# Shaping a minibinder against an Spx/MgsR regulator

We start with a helical minibinder of 71 residues that has no reliable placement on its target, a bacterial transcriptional regulator of the Spx/MgsR family. Every structure and binding outcome here is computed rather than measured.

The target: MGERIEFYWLPHCTTCQKAALFLEERGIALEQRRDLKMEPLTRAEVERLARLVGGARELFSKRARKYRALGLDKRELSDDEMLRLMAEEYTFIKRPVLIIGERAIAGFTPKAYERFLQR

The starting binder: SESEDEEDELLFRLYRRLFAYFRRNNPPLYRVIYRKYQRIYRENPRRAREWVRELVEDYLEEQGLWWFFEQ

Folding the sequences together gives this model.
Amino acid sequence: MGERIEFYWLPHCTTCQKAALFLEERGIALEQRRDLKMEPLTRAEVERLARLVGGARELFSKRARKYRALGLDKRELSDDEMLRLMAEEYTFIKRPVLIIGERAIAGFTPKAYERFLQR
Amino acid sequence: SESEDEEDELLFRLYRRLFAYFRRNNPPLYRVIYRKYQRIYRENPRRAREWVRELVEDYLEEQGLWWFFEQ
């Protein structure tokens, strides 16, 4: 119960709000939240999140508007390129990212959070 | 300008559709979004419009529906 909880999000993001509601319903307080747009992550911070969630690919969002606009959907990206893109443009980072202690999950579905919180 | 007005109208129609969808399928989320919009609007109507744009754009990104606005 004393583990550090980190939440990386966008306040207007409905998926992030669903995740926050899910946690609140289960008594998990999100007292400190990191706004990915207003407080962009450094490369080092992106690398840390990627390690915790299981790799750059697990953190990288293919849903970003720029993913298709830059033709990235037409080729394979290396881990280094994904990390660089996420550090340059916050929309490439899956949201929300929840960290409890040293365990992390990117994105939200109720089932994924249920599994994550039971461990 | 007339072009900005047309974009604003499209945005608000899409927002209202999303709003109705959330109201039907996720009432707790609907209430959070609705209260947040009303609070922002009361303080700054221009910021409320920007907030709606951000919400809609983010939702389209999450759903992979950007093509809808690129037409």

Each variant is built on the best design so far, the incumbent, and compared with it.

## Trp66 to Glu

Swapping Trp66 for Glu in the binder's fourth helix ranks worse. An aromatic ring gives way to an acid, but neither design docks convincingly, so contacts offer no explanation.

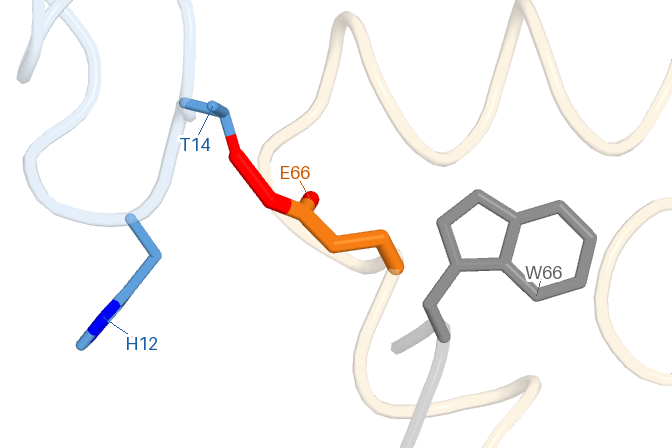
Trp66 to Glu near target His12 and Thr14, with the old binder laid onto the new pose, the old side chain gray, the new orange and target residues blue. In every panel, a dashed line is a polar contact in that particular model; a bond that most other predictions lack is treated as absent in the text.

## Glu61 to Lys

In the third helix, Glu61 to Lys underperforms in silico. The charge reverses, and the binder's placement stays uncertain.

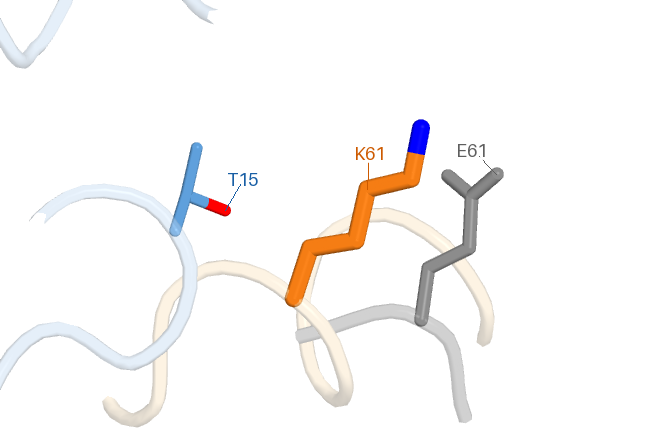
Glu61 to Lys near target Thr15, with the old binder laid onto the new pose.

## Glu61 to Ile

With Ile replacing Glu61, predicted affinity is lower. This branched hydrocarbon removes the charge without giving us an interface to interpret.

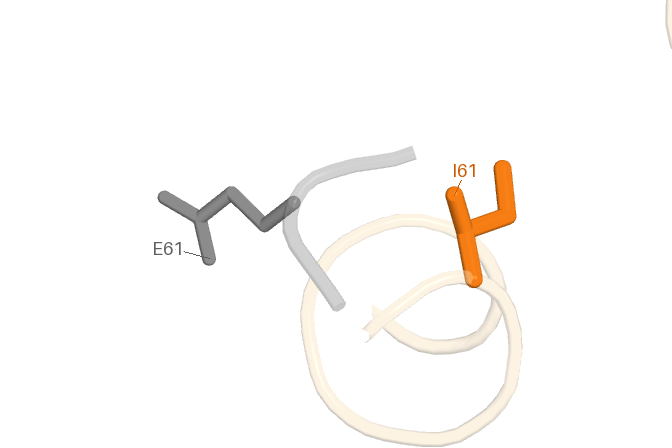
Glu61 to Ile, with the old binder laid onto the new pose and no target residue close enough to draw.

## Trp51 to Tyr, Glu54 to Ile

Together, Trp51 to Tyr and Glu54 to Ile rank worse. The third helix gets a smaller aromatic and loses an acid, but docking remains unresolved and we cannot separate their effects.

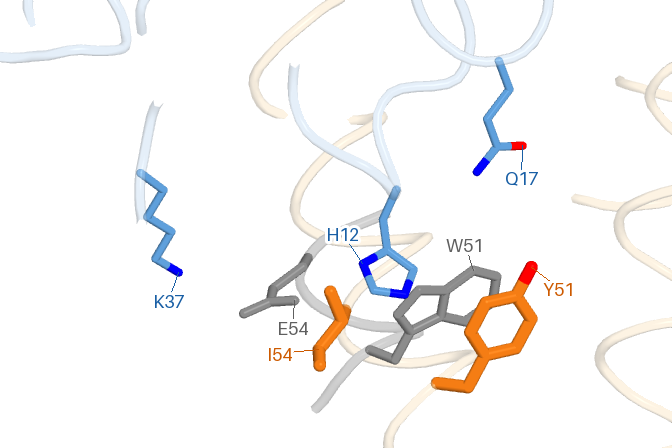
Trp51 to Tyr and Glu54 to Ile, with target His12, Gln17 and Lys37.

## Glu62 to Asn

Glu62 to Asn is predicted to be deleterious. The third-helix side chain becomes shorter and neutral, again with no dependable contacts to explain the result.

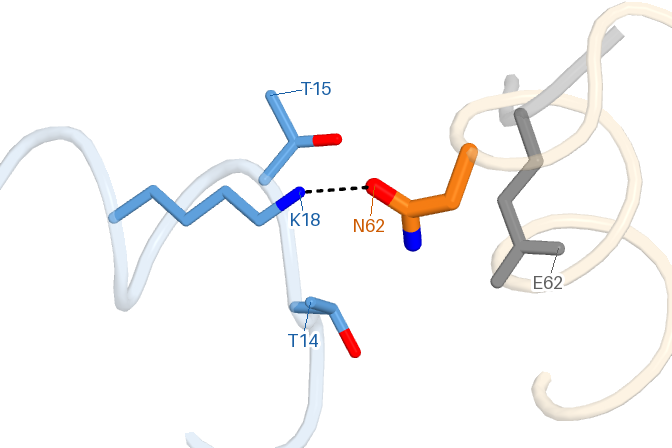
Glu62 to Asn near target Thr14, Thr15 and Lys18, with the old binder laid onto the new pose.

## Glu61 to Gln

Glu61 to Gln outperforms the incumbent in silico by a wide margin. The binder now has a well-defined placement, with Gln61 resting against target Arg63 and Ala64 and hydrogen bonding to the backbone of target Thr91.

Gln has Glu's reach, but its amide can donate a hydrogen bond, which a carboxylate cannot. Ile has no donor and Lys brings positive charge beside an arginine, so a neutral donor may be what suits this spot. We carry Gln61 forward.

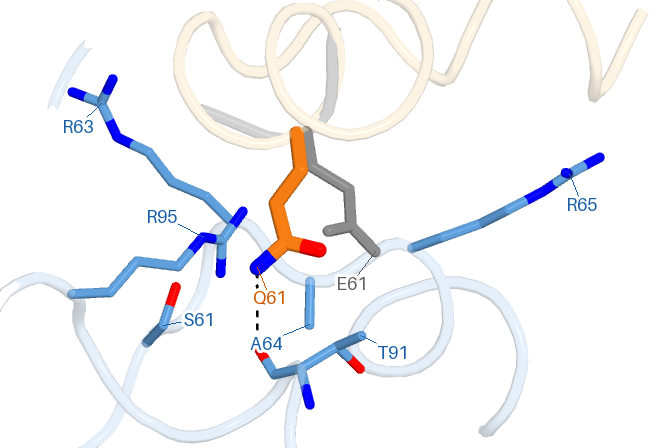
Glu61 to Gln among target Ser61, Arg63, Ala64, Arg65, Thr91 and Arg95.

## Leu29 to Phe, Glu54 to Asp

Combining Leu29 to Phe with Glu54 to Asp ranks far worse. In the incumbent, second-helix Leu29 lies against target Gln17, Lys18 and Leu21, while Glu54 contacts target His12 and forms a salt bridge with Lys37. The variant no longer docks reliably, and either the bulkier ring or the shorter acid could be responsible.

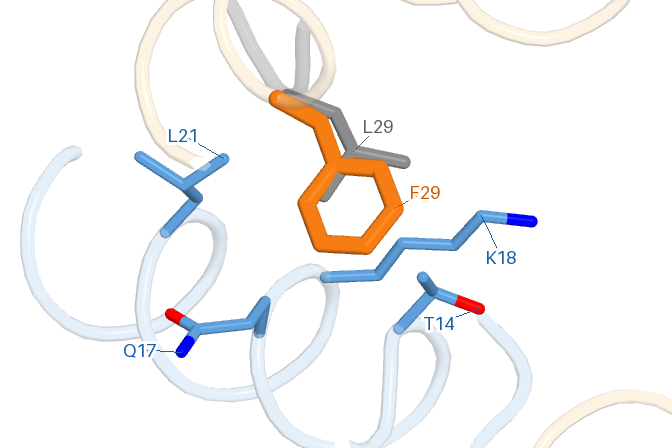
Leu29 to Phe near target Thr14, Gln17, Lys18 and Leu21, with the variant laid onto the earlier pose.

## Gln61 to Asn

Gln61 to Asn is expected to reduce affinity sharply. The amide survives, but the defined placement does not. One methylene shorter, Asn probably cannot reach the target's Thr91 backbone while lying against Arg63 and Ala64.

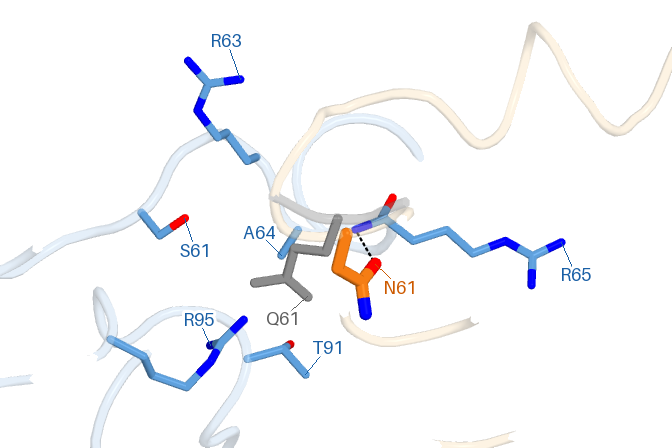
Gln61 to Asn among target Ser61, Arg63, Ala64, Arg65, Thr91 and Arg95.

## Trp51 to Tyr

On its own, Trp51 to Tyr gives much lower predicted affinity. Both rings sit against target His12, so the contacts do not explain the drop. Perhaps the broader indole covers the histidine better or supports the binder's fold.

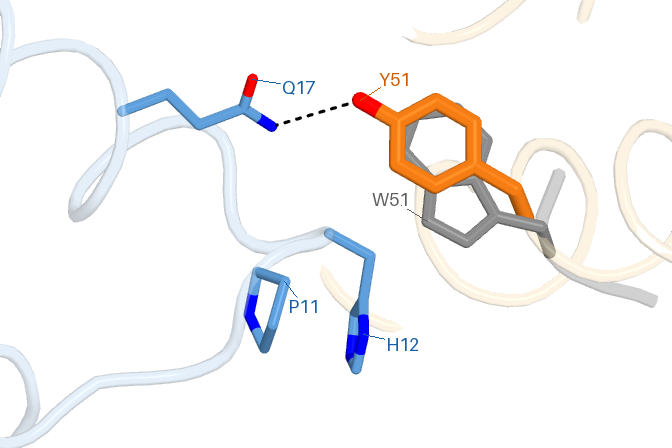
Trp51 to Tyr beside target Pro11, His12 and Gln17.

## Leu29 to Ala

Leu29 to Ala underperforms badly in silico. The placement becomes uncertain, plausibly because a methyl group cannot fill the space Leu occupies against target Gln17, Lys18 and Leu21.

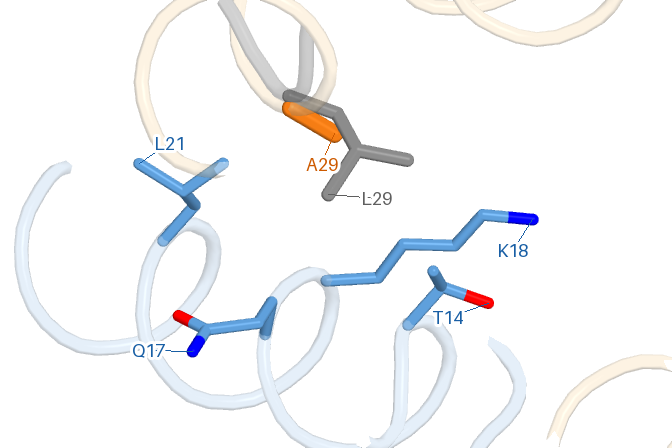
Leu29 to Ala near target Thr14, Gln17, Lys18 and Leu21, with the variant laid onto the earlier pose.

## Phe22 to Asn, Leu29 to Tyr

Pairing Phe22 to Asn with Leu29 to Tyr is predicted to be strongly deleterious. First-helix Phe22 normally covers target Thr14, and Leu29 meets the same target helix. Shrinking one and enlarging the other may spoil that fit, since the variant finds no clear position.

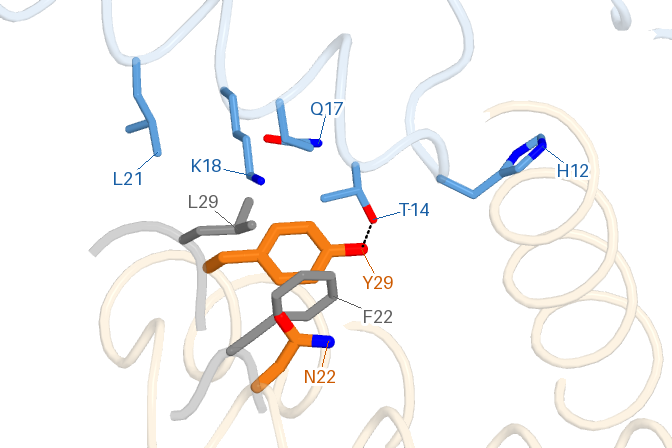
Phe22 to Asn and Leu29 to Tyr, with target His12, Thr14, Gln17, Lys18 and Leu21.

## Glu62 to Arg

Predicted affinity falls steeply with Glu62 to Arg. Glu62 forms a salt bridge with target Arg95, and its backbone hydrogen bonds to target Arg63. Positive charge here likely turns attraction into repulsion, which would account for the loss of reliable docking.

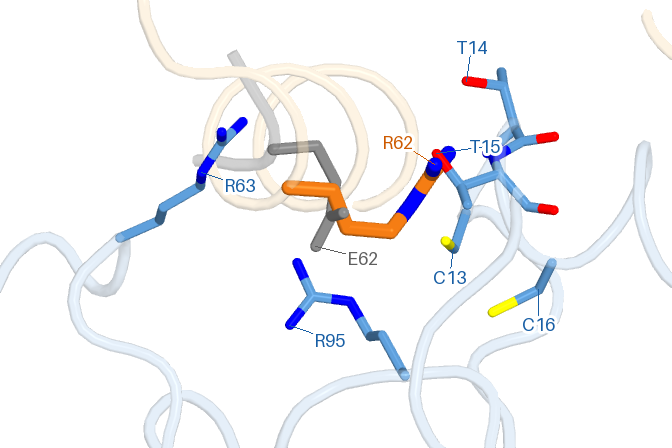
Glu62 to Arg near target Cys13, Thr14, Thr15, Cys16, Arg63 and Arg95, with the variant laid onto the earlier pose.

## Asn26 to Glu, Lys36 to Val

Asn26 to Glu together with Lys36 to Val is expected to enhance affinity. Asn26, in a binder loop, only grazes target Lys18, whereas Glu forms a salt bridge with it. Second-helix Lys36 brushes target Trp9, Pro11 and Gln17, while Val makes no lasting contact. Elsewhere, binder Leu55 settles against target His12.

Adding an acid and removing a base should both suit this positively charged surface, though neither swap can be credited alone. Both join the incumbent.

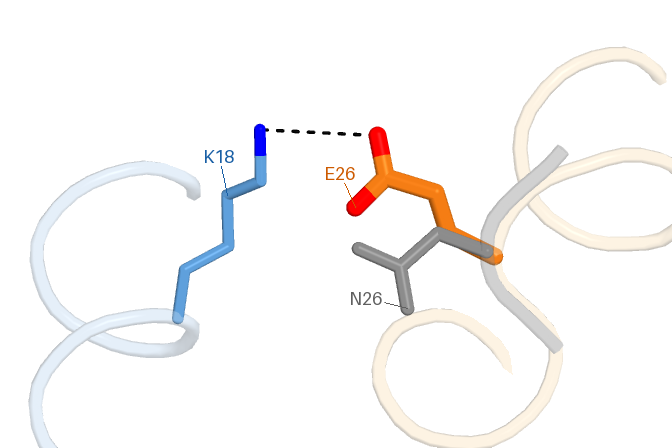
Asn26 to Glu beside target Lys18.

## Ile33 to Met, Gln63 to Glu

The variant with Ile33 to Met and Gln63 to Glu ranks much worse. Second-helix Ile33 only skims target Gln17, as third-helix Gln63 does target Arg63, yet the placement dissolves. Such light contacts leave the loss unexplained.

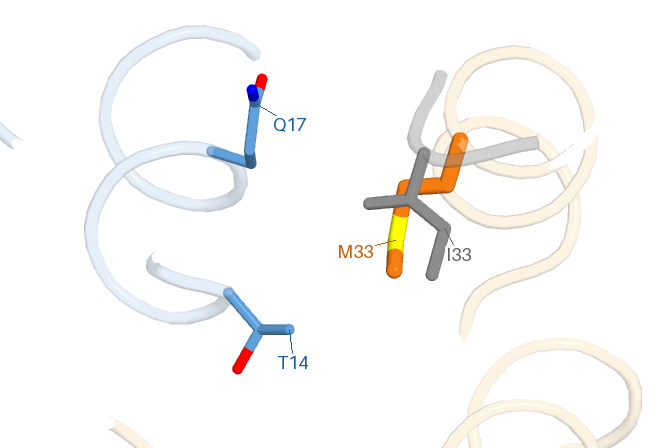
Ile33 to Met near target Thr14 and Gln17, with the variant laid onto the earlier pose.

## Val32 to Leu, Gln61 to Arg

Val32 to Leu with Gln61 to Arg greatly underperforms in silico. Docking becomes unreliable. Leu may crowd target Leu21, where second-helix Val32 rests, or Arg may be repelled by target Arg63 and unable to reproduce Gln's bond to Thr91.

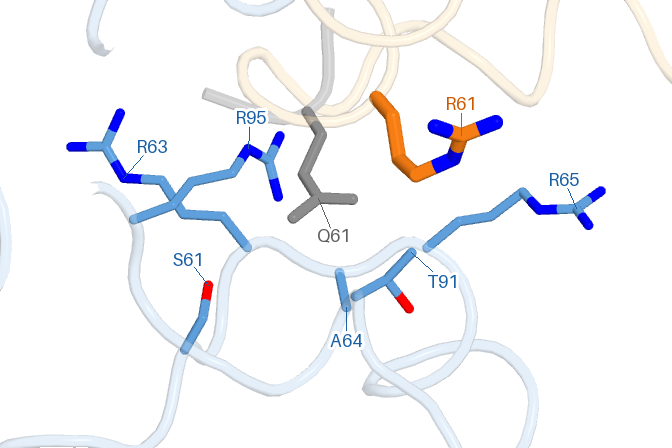
Gln61 to Arg among target Ser61, Arg63, Ala64, Arg65, Thr91 and Arg95.

## Phe22 to Leu, Leu29 to Tyr

With Phe22 to Leu and Leu29 to Tyr, predicted affinity is far lower. The incumbent's contacts with target Thr14, Gln17 and Lys18 give way to an uncertain placement, even though position 22 stays hydrophobic. Every variant with a ring at 29 has fared poorly, suggesting crowding, but each carries a second swap.

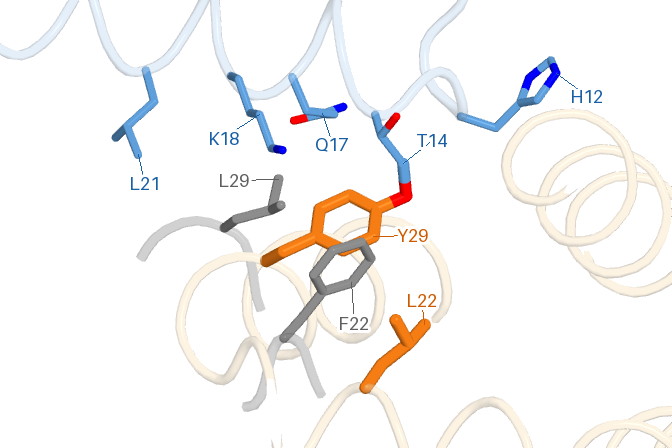
Phe22 to Leu and Leu29 to Tyr, with target His12, Thr14, Gln17, Lys18 and Leu21.

## Glu54 to Asp

Alone, Glu54 to Asp is predicted to be beneficial. Asp keeps the contact with target His12 and the salt bridge to Lys37, while binder Gln61 gains a hydrogen bond to target Ser61. The shorter acid may seat the third helix more closely, and we keep it. This also casts suspicion on Phe29 in the earlier pairing, although the background has since changed.

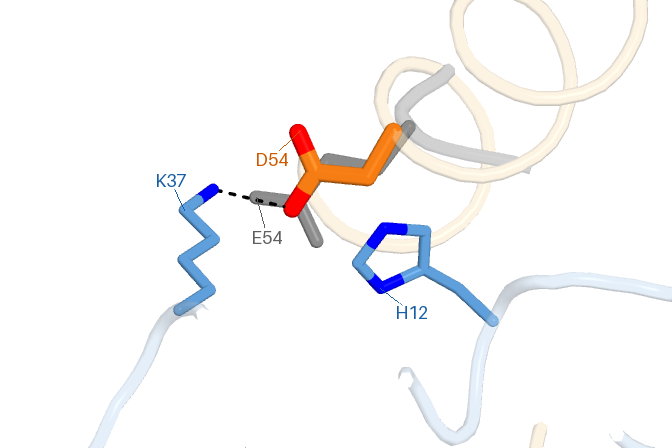
Glu54 to Asp with target His12 and Lys37.

## Pro28 to Ala

Pro28 to Ala is predicted to be roughly neutral. Either residue, early in the second helix, makes only glancing contact with target Leu21, so little seems at stake. Pro stays.

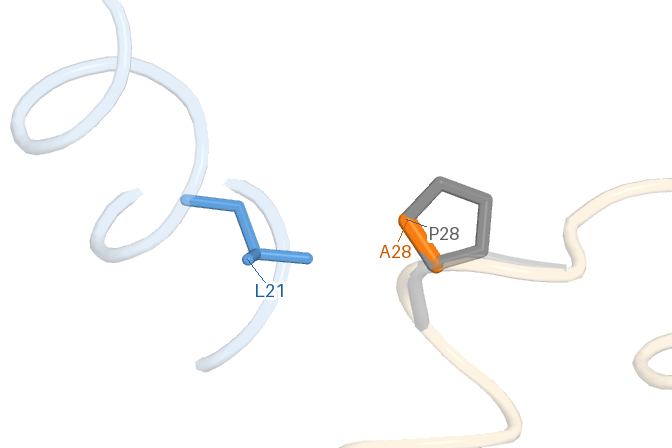
Pro28 to Ala beside target Leu21.

## What the target wants

The best design carries Asn26 to Glu, Lys36 to Val, Glu54 to Asp and Glu61 to Gln. It ranks far better than the start, with a confidently predicted interface.

The final binder: SESEDEEDELLFRLYRRLFAYFRRNEPPLYRVIYRVYQRIYRENPRRAREWVRDLVEDYLQEQGLWWFFEQ

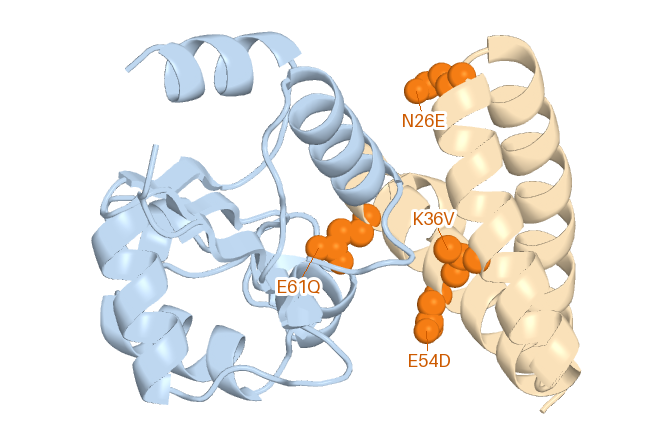
The final complex, with the target pale blue, the binder pale orange and side chains that differ from the start as orange spheres.

Above all, the predictions favor Gln at binder position 61, a neutral amide long enough to hydrogen bond with target Ser61 and the Thr91 backbone while lying against Arg63, Ala64 and Arg95.

They also favor acids facing the target's bases. Binder Glu26 pairs with Lys18, Asp54 with Lys37, Asp58 and Glu62 with Arg95, and Glu7 and Glu70 with Arg65, where binder Trp66 also rests. The pairings of Glu7, Asp58 and Glu70 are untested by swaps.

Hydrophobic side chains complete the modelled interface. Binder Phe22, Leu29, Ile33 and Leu55 gather around target Thr14, with Leu29 extending to Gln17 and Lys18, while binder Trp51 covers target His12.

The predictions argue against charging, shortening or stripping the amide from position 61, putting Arg at 62, trading Trp51 for Tyr, and shrinking Leu29. Less certainly, they also disfavor an aromatic ring at 29.